The target is a tetratricopeptide repeat family protein from Rickettsia.

Target sequence: MNNEEKFAYAAYLGRIGWYYRTWSDPKKAIEYDTKAKQVFDEVKGYDSIKCNVVFGSAISNIQLGNLEEAEKNIQMMEDMFNQNLVDQTDIATIYYAKAKLFNI

Starting minibinder sequence: MNTEEEVRRLKSLIKELIKLIYRKEGIKELPENLDEKAEKLARAIVKNFLEGKNDPEARKKFEEIPEGVEGEIEALKKALKLVE

Folding the sequences together gives this model.
């Protein structure tokens, strides 16, 4: 698979993860997120979309009470921002995820 | 969810996955109706997830995570037959 094919596969899995998350199945959402992340580790670029998958995992882990895993996902998003891989749009999602975590 | 926006997003990804399927199957020419096939599949996927909220049979189609890219290719090939 070339980079664009890996991206399309991982992004597709990420969308399916969001469908399960939107319809209140965080366990299934995380399963798809996990597969997407594994492929995204080999993808160059598309960091905003990668960040969106990580954000989804943070939210679903908070819903499940997996707070250590949620913190790991939030740290990954912050690392991407600190490396200038994502922009101001994605920083809002970081603060939203942190707010959800602190209100538990 | 904006259904039409989501269909467009998925269609873009599915077009690339259909190209991958044809390449892995050794089929040299892409179908002339690639755009139409990708849209039909994208619409079917979105529809199945919307219906799957209240319909276990619709949800069941997408519950198992395929093993690797080969498993995902087989799942999409089956779905493509349903929209042909």
């Amino acid at each position: 698979m070339n980079n664009e094919e890996k991206f399309a596969y991982a992004a597709y899995l990420g969308r399916i993860g969001w469908y399960y998350r939107t319809w209140s199945d965080p366990k299934k959402a995380i399963e798809y997120d996990t597969k997407a992340k594994q492929v995204f580790d080999e993808v160059k670029g598309y960091d905003s979309i990668k960040c969106n998958v990580v954000f989804g995992s943070a939210i679903s882990n908070i819903q499940l009470g997996n707070l250590e895993e949620a913190e790991k996902n939030i740290q990954m998003m912050e690392d991407m921002f600190n490396q200038n891989l994502v922009d101001q749009t994605d920083i809002a999602t970081i603060y939203y995820a942190k707010a959800k975590l602190f209100n538990i | 969810m904006n259904t039409e926006e989501e269909v467009r997003r998925l269609k873009s990804l599915i077009k690339e996955l259909i190209k991958l399927i044809y390449r892995k199957e050794g089929i040299k020419e892409l179908p002339e109706n690639l755009d139409e096939k990708a849209e039909k599949l994208a619409r079917a996927i979105v529809k199945n997830f919307l219906e799957g909220k209240n319909d276990p049979e619709a949800r069941k189609k997408f519950e198992e995570i395929p093993e690797g890219v080969e498993g995902e290719i087989e799942a999409l090939k089956k779905a493509l037959k349903l929209v042909e």

All structures and binding outcomes described here come from computer prediction, and none has been measured.

## Mutant 1: E6S

Problem: Is there any predicted binding penalty from E6S?

Solution: Yes, a large one. Glu6, in the binder's first helix, forms a salt bridge with target Arg15 and both hydrogen-bonds to and rests against target Tyr19. The mutant has no reliable placement on the target, probably because serine lacks the charge and reach to do this job. The starting sequence remains the working design.

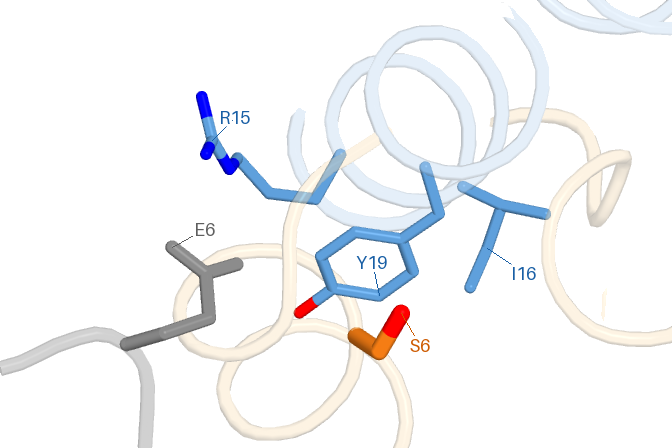
E6S overlaid on the earlier pose near target Arg15, Ile16 and Tyr19, with the old side chain gray, the new one orange and target residues blue. Only one of the repeated predictions is pictured each time, with dashes for its possible hydrogen bonds; the text follows the consensus of the predictions, so the two can differ.

## Mutant 2: R9Q/R23L

Problem: Should R9Q/R23L be avoided?

Solution: Yes, predicted binding drops sharply and the docking becomes uncertain. Both positions are in helix 1. Binder Arg9 lies against target Arg15, so glutamine might relieve a repulsion, but leucine cannot keep binder Arg23's salt bridge with target Glu5. That loss is a plausible cause, though neither change is tested alone.

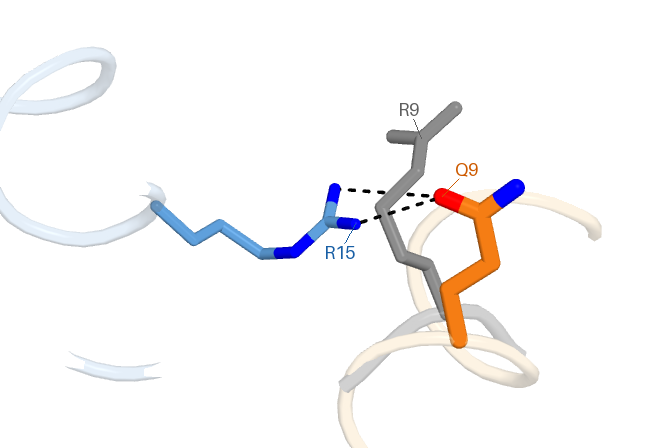
R9Q beside target Arg15.

## Mutant 3: L10E

Problem: If we swap in L10E, does the modelled binder hold onto the target any differently?

Solution: Yes, it is predicted to lose much of its hold, with no dependable pose. Leu10 in helix 1 nestles among target Tyr12, Arg15 and Tyr19. Although glutamate could in principle pair with the arginine, this spot appears to need a nonpolar side chain against the aromatic rings.

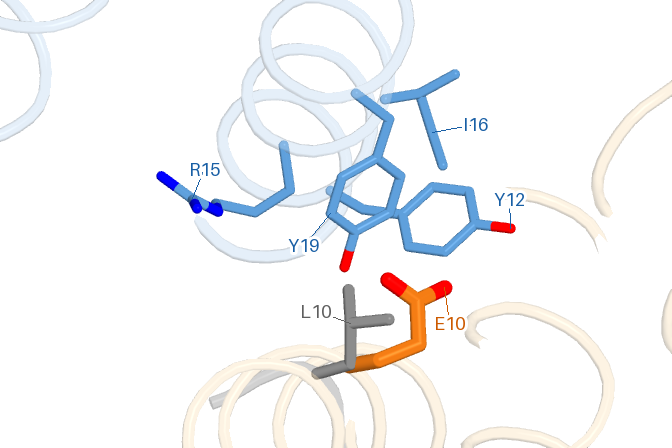
L10E overlaid on the earlier pose among target Tyr12, Arg15, Ile16 and Tyr19.

## Mutant 4: L50Y/E72W

Problem: Suppose we introduce L50Y/E72W. What happens to predicted binding?

Solution: It decreases greatly, and the model cannot place the binder with confidence. Leu50 in helix 2 has no consistent target contact, while Glu72, in a binder loop, leans on target Tyr9 and Tyr12. Tryptophan might crowd those rings, or tyrosine might disturb the binder's own packing. The pair leaves this unresolved.

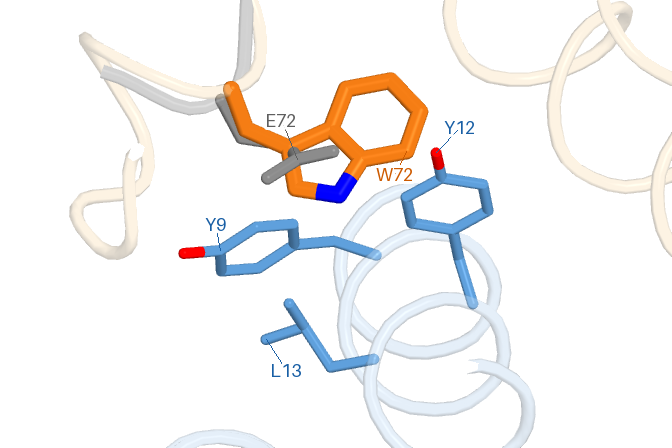
E72W overlaid on the earlier pose near target Tyr9, Tyr12 and Leu13.

## Mutant 5: F49I

Problem: What would you expect F49I to do to the strength of binding, if anything?

Solution: Probably weaken it. The predicted loss is clear, though not drastic, and the pose becomes unreliable. Phe49 in helix 2 sits against target Tyr19. Isoleucine is also hydrophobic, but it is shorter and branched, which suggests that the reach or flat face of the ring matters.

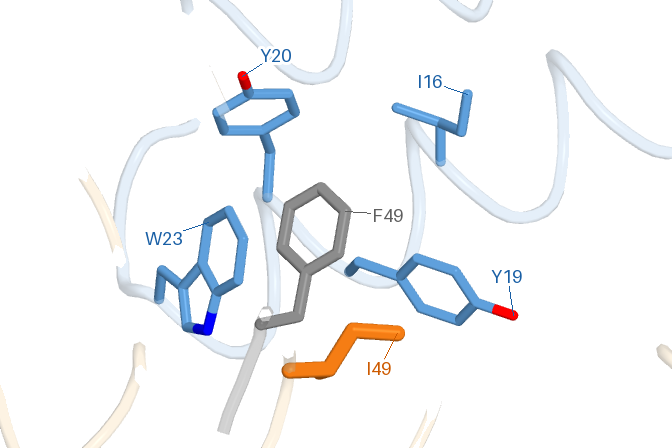
F49I near target Ile16, Tyr19, Tyr20 and Trp23.

## Mutant 6: L50A/E63A

Problem: Is L50A/E63A neutral as far as predicted binding goes?

Solution: No, it is highly detrimental, and no convincing complex emerges. Binder Leu50 makes no lasting target contact, and Glu63 in helix 3 has backbone hydrogen bonds with target Tyr20 and Lys28. These contacts do not readily explain the loss. Trimming either side chain could also unsettle the binder itself.

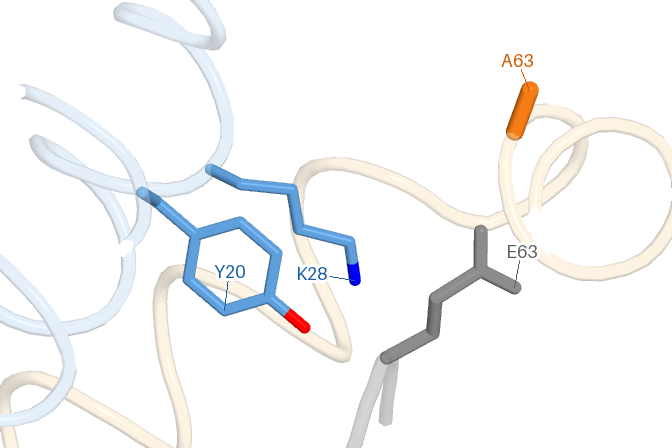
E63A overlaid on the earlier pose near target Tyr20 and Lys28.

## Mutant 7: E6A/V69T

Problem: Does E6A/V69T carry a predicted binding penalty?

Solution: Yes, a heavy one, with the binder's position left in doubt. Alanine cannot make Glu6's bonds to target Arg15 and Tyr19. In helix 3, threonine adds a hydroxyl where Val69 touches target Met1 and Tyr9. Given E6S, losing the glutamate may be enough, but the share due to V69T is unknown.

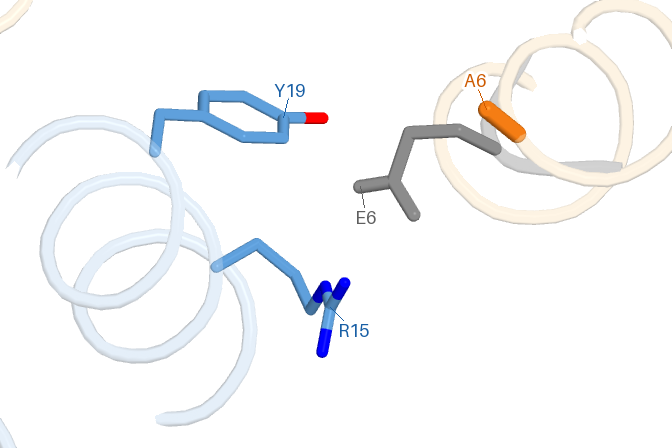
E6A overlaid on the earlier pose beside target Arg15 and Tyr19.

## Mutant 8: V46L

Problem: Should we steer clear of V46L?

Solution: No, it boosts predicted binding. Val46 in helix 2 only grazes target Tyr19, whereas leucine settles against the ring. Elsewhere, binder Glu72 gains contact with target Leu13. The longer side chain probably closes a small gap while keeping the spot nonpolar. This mutant becomes the working design.

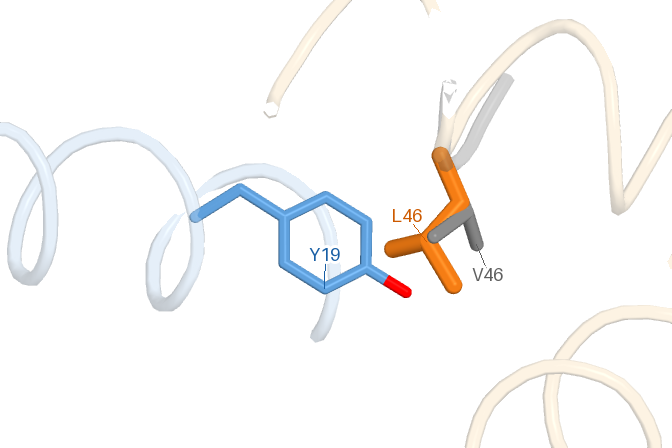
V46L beside target Tyr19.

## Mutant 9: F62P/E63K

Problem: With F62P/E63K swapped in, does the modelled binder grip the target any differently?

Solution: Yes, its predicted grip is far weaker and its pose uncertain. In the working design, Phe62 in helix 3 lies among target Ile16, Tyr19, Tyr20 and Trp23, with a backbone hydrogen bond to Tyr20. Binder Glu63 touches Tyr20, has backbone bonds with it and Lys28, and sits near the like-charged target Asp25. Lysine might suit Asp25 but repel Lys28, while proline removes the ring and can distort a helix. Either change could contribute.

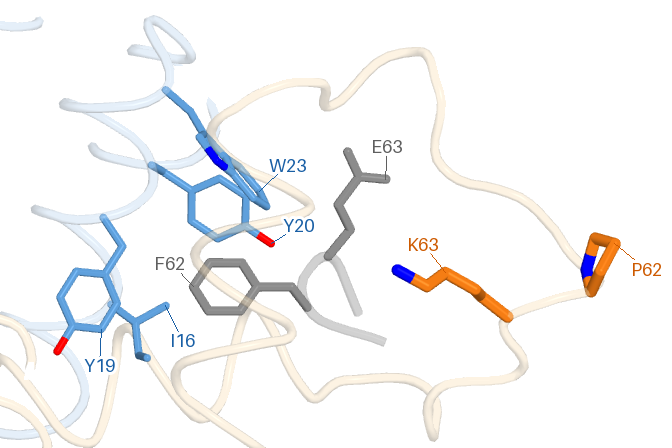
F62P/E63K overlaid on the earlier pose near target Ile16, Tyr19, Tyr20 and Trp23.

## Mutant 10: L13E

Problem: Say we introduce L13E. What happens to binding in the prediction?

Solution: It falls steeply, and the binder finds no trustworthy fit. Leu13 in helix 1 covers target Phe7, Ala11 and Tyr12. Burying a carboxylate against this largely nonpolar patch probably costs its bonds to water with little in return.

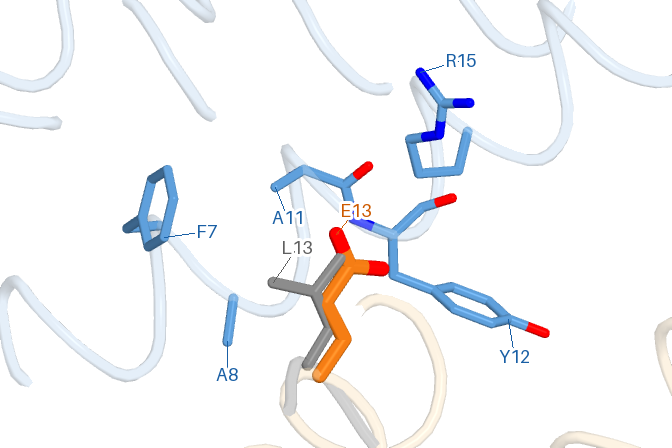
L13E overlaid on the earlier pose among target Phe7, Ala8, Ala11, Tyr12 and Arg15.

## Mutant 11: L10Q

Problem: What effect, if any, would you expect L10Q to have on binding strength?

Solution: A strong predicted weakening, with no secure docking. Binder Leu10 still contacts target Tyr12, Arg15 and Tyr19 in the working design. Uncharged glutamine fares badly just as glutamate does, so the trouble seems to be polarity or the loss of leucine's shape, beyond charge alone.

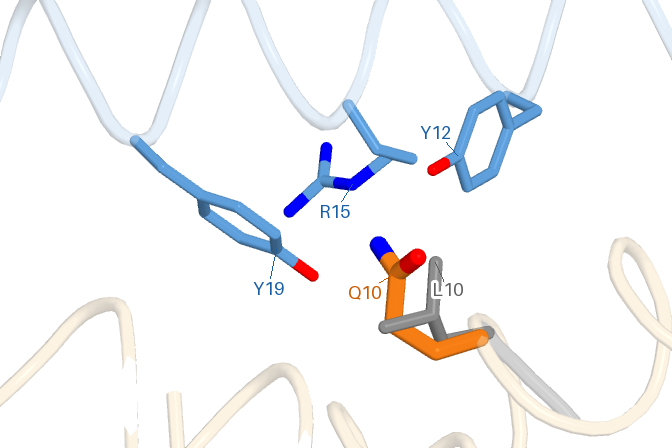
L10Q overlaid on the earlier pose near target Tyr12, Arg15 and Tyr19.

## Mutant 12: F62L

Problem: Is F62L a neutral change for predicted binding?

Solution: No, it is very damaging, and the modelled pose is no longer reliable. Leucine is hydrophobic and suits a helix, yet it does not stand in for binder Phe62 among target Ile16, Tyr19, Tyr20 and Trp23. This aromatic cluster seems to call for a broad, flat ring.

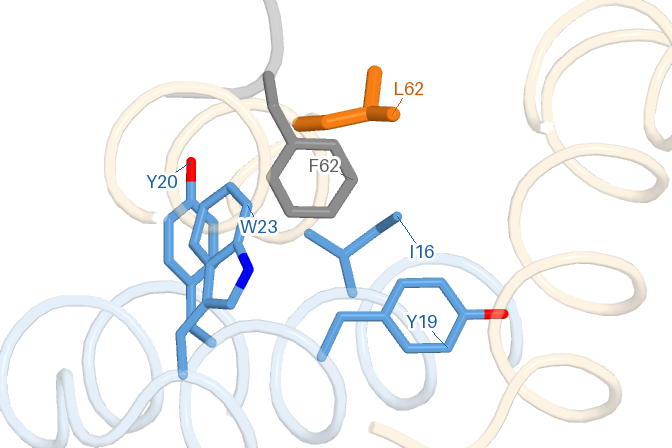
F62L overlaid on the earlier pose among target Ile16, Tyr19, Tyr20 and Trp23.

## Mutant 13: L20Y/P66I

Problem: Any predicted binding penalty from L20Y/P66I?

Solution: None; it is a large bonus. In helix 1, the new tyrosine touches target Met1 and Glu5, as Leu20 does. In helix 3, Pro66's backbone hydrogen bond with target Lys35 gives way to one between Ile66 and target Tyr12, and the isoleucine also presses against target Ile16.

The wider interface adjusts too. Binder Leu13 trades target Phe7 for Ala8, Val69 reaches target Tyr12, and Glu63 gains a hydrogen bond to target Tyr20 beyond the earlier backbone type. Binder Met1 leaves target Tyr19, and Leu10 leaves target Tyr12.

Replacing proline may let helix 3 settle better while adding nonpolar contact, and tyrosine offers more surface than leucine. Neither change is tested alone, so the credit stays with the pair. Both join V46L in the working design.

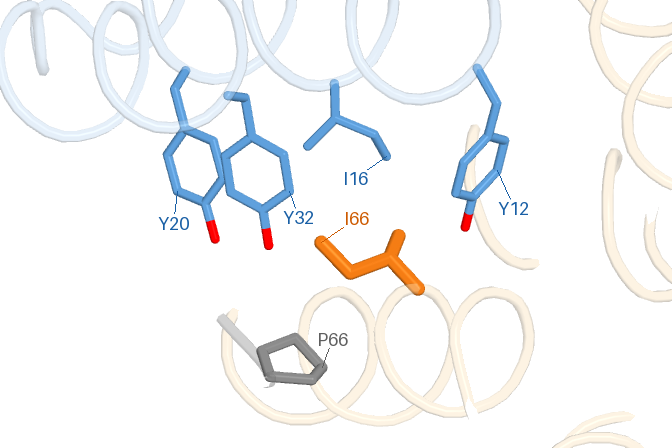
P66I near target Tyr12, Ile16, Tyr20 and Tyr32, with the old binder overlaid on the new pose.

## Mutant 14: I14L/L17R

Problem: Is I14L/L17R something to avoid?

Solution: Yes, predicted binding drops a long way, and the placement becomes doubtful. In helix 1, Ile14 touches target Tyr12, and Leu17 lies against target Tyr9 and Tyr12. Putting a long, charged arginine into this snug site is the likelier problem, but the altered branching at position 14 could also matter.

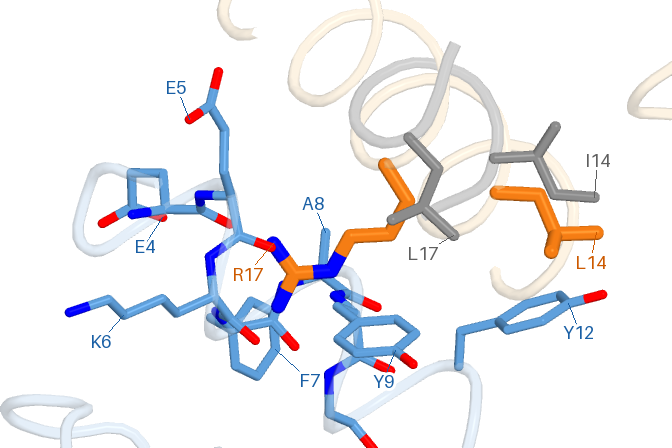
I14L/L17R overlaid on the earlier pose near target residues including Glu5, Ala8, Tyr9 and Tyr12.

## Mutant 15: F49Q/E70M

Problem: If we swap in F49Q/E70M, does the predicted hold on the target change?

Solution: Yes, much of it is lost, along with any clear pose. Binder Phe49 now contacts target Tyr19, Thr22 and Trp23, with a backbone hydrogen bond to Trp23. Glu70 in helix 3 rests on target Tyr12. Losing the ring fits the F49I result, although methionine at position 70 may add to the damage.

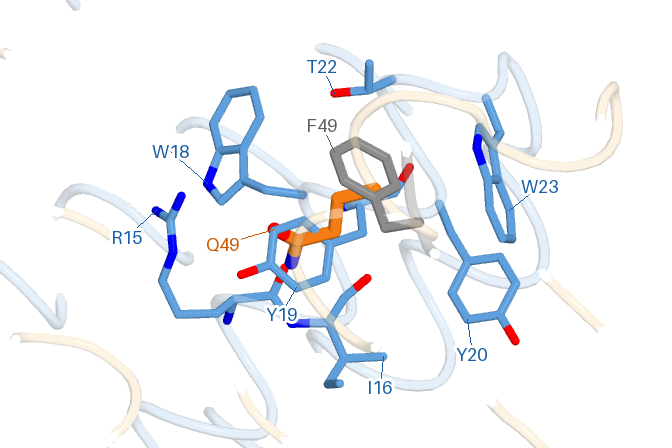
F49Q overlaid on the earlier pose near target residues including Tyr19, Thr22 and Trp23.

## Mutant 16: F62N

Problem: We plan to introduce F62N. What happens to predicted binding?

Solution: It decreases severely, and the binder cannot be docked with confidence. Binder Phe62 now sits against target Tyr19, Tyr20 and Trp23. Small, polar asparagine probably leaves these rings poorly covered. As with leucine and proline, the common factor is the missing aromatic ring.

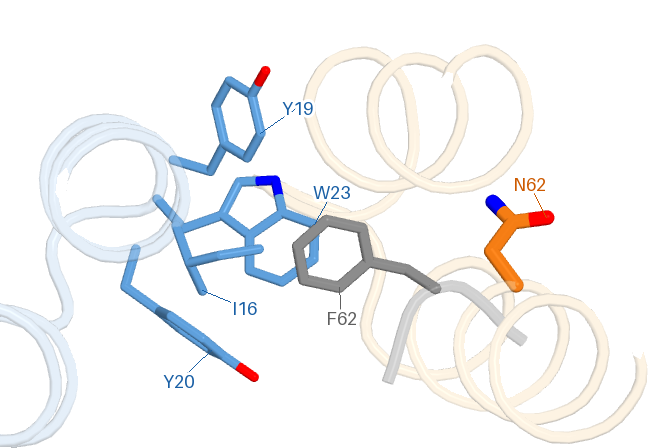
F62N overlaid on the earlier pose among target Ile16, Tyr19, Tyr20 and Trp23.

## Mutant 17: E6S/L17M

Problem: What would you expect E6S/L17M to do to binding strength?

Solution: Probably weaken it greatly, and the predicted pose is unreliable. Serine again removes binder Glu6's links to target Arg15 and Tyr19, while flexible methionine replaces Leu17 against target Tyr9 and Tyr12. E6S alone is very costly in the starting design, so this mutant says little about methionine.

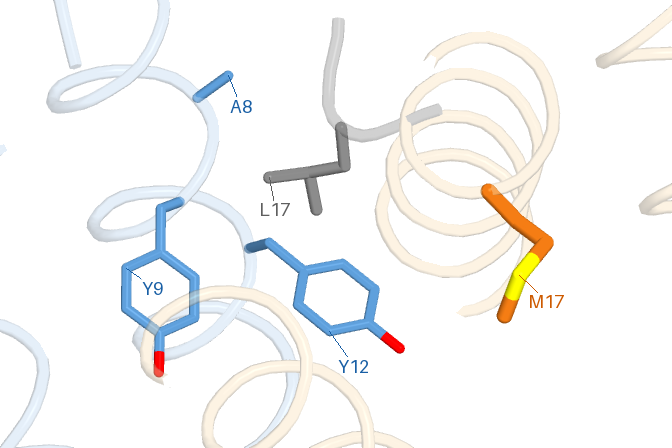
L17M overlaid on the earlier pose near target Ala8, Tyr9 and Tyr12.

## Mutant 18: E70W

Problem: Is E70W neutral as far as predicted binding goes?

Solution: No, it is strongly detrimental, leaving no credible pose. Binder Glu70 lies against target Tyr12. Tryptophan might stack on a tyrosine, but here it may be too bulky, or the glutamate's charge may matter. The contacts do not settle which.

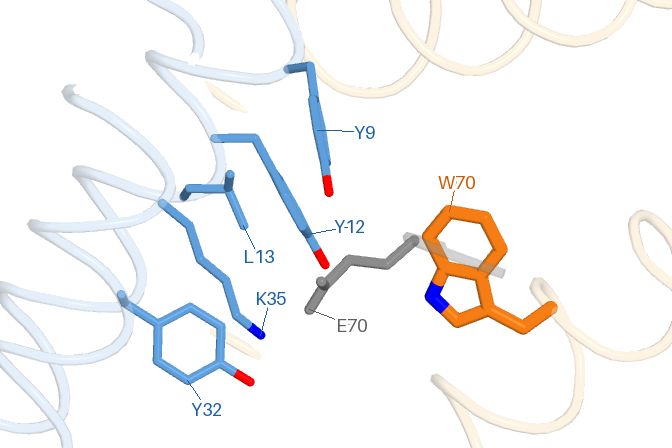
E70W overlaid on the earlier pose near target Tyr9, Tyr12, Leu13, Tyr32 and Lys35.

## What the target wants

The best design overall carries L20Y/V46L/P66I. It is predicted to bind far better than the start, with a confidently modelled interface.

Final sequence: MNTEEEVRRLKSLIKELIKYIYRKEGIKELPENLDEKAEKLARAILKNFLEGKNDPEARKKFEEIIEGVEGEIEALKKALKLVE

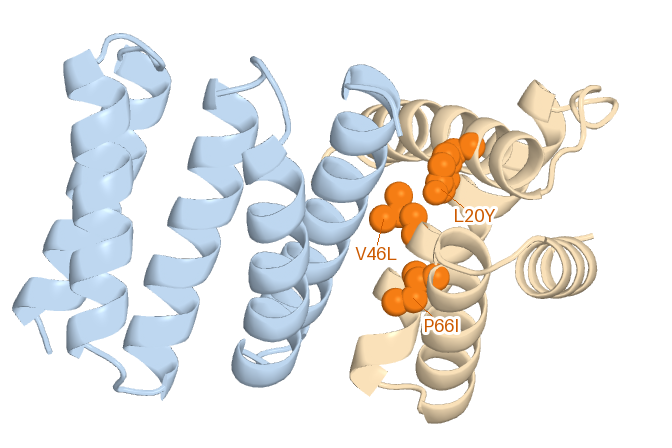
The final complex, with the target pale blue, the binder pale orange and side chains that differ from the start as orange spheres.

The predictions favor close, mostly nonpolar coverage of the target's helical, tyrosine-rich face. Around target Tyr19, Tyr20 and Trp23, they favor aromatic rings at binder positions 49 and 62, with leucine over valine at 46. Along target Ala8, Tyr9, Ala11, Tyr12 and Arg15, they favor keeping the aliphatic side chains of binder Leu10, Leu13, Ile14 and Leu17, with the firmest evidence at 10 and 13. Binder Tyr20 and Ile66 are favored as a pair, the first against target Met1 and Glu5 and the second against target Ile16.

Among polar contacts, the predictions most clearly favor an acid at binder position 6, reaching target Arg15 and Tyr19. The final model also pairs binder Arg23 with target Glu5, Arg59 with target Asp25 and Glu63 with target Tyr20, though none of these is tested in isolation.

The predictions argue against shortening Glu6, putting polar side chains at 10 or 13, giving up the rings at 49 or 62 even for other hydrophobic residues, and placing tryptophan at 70.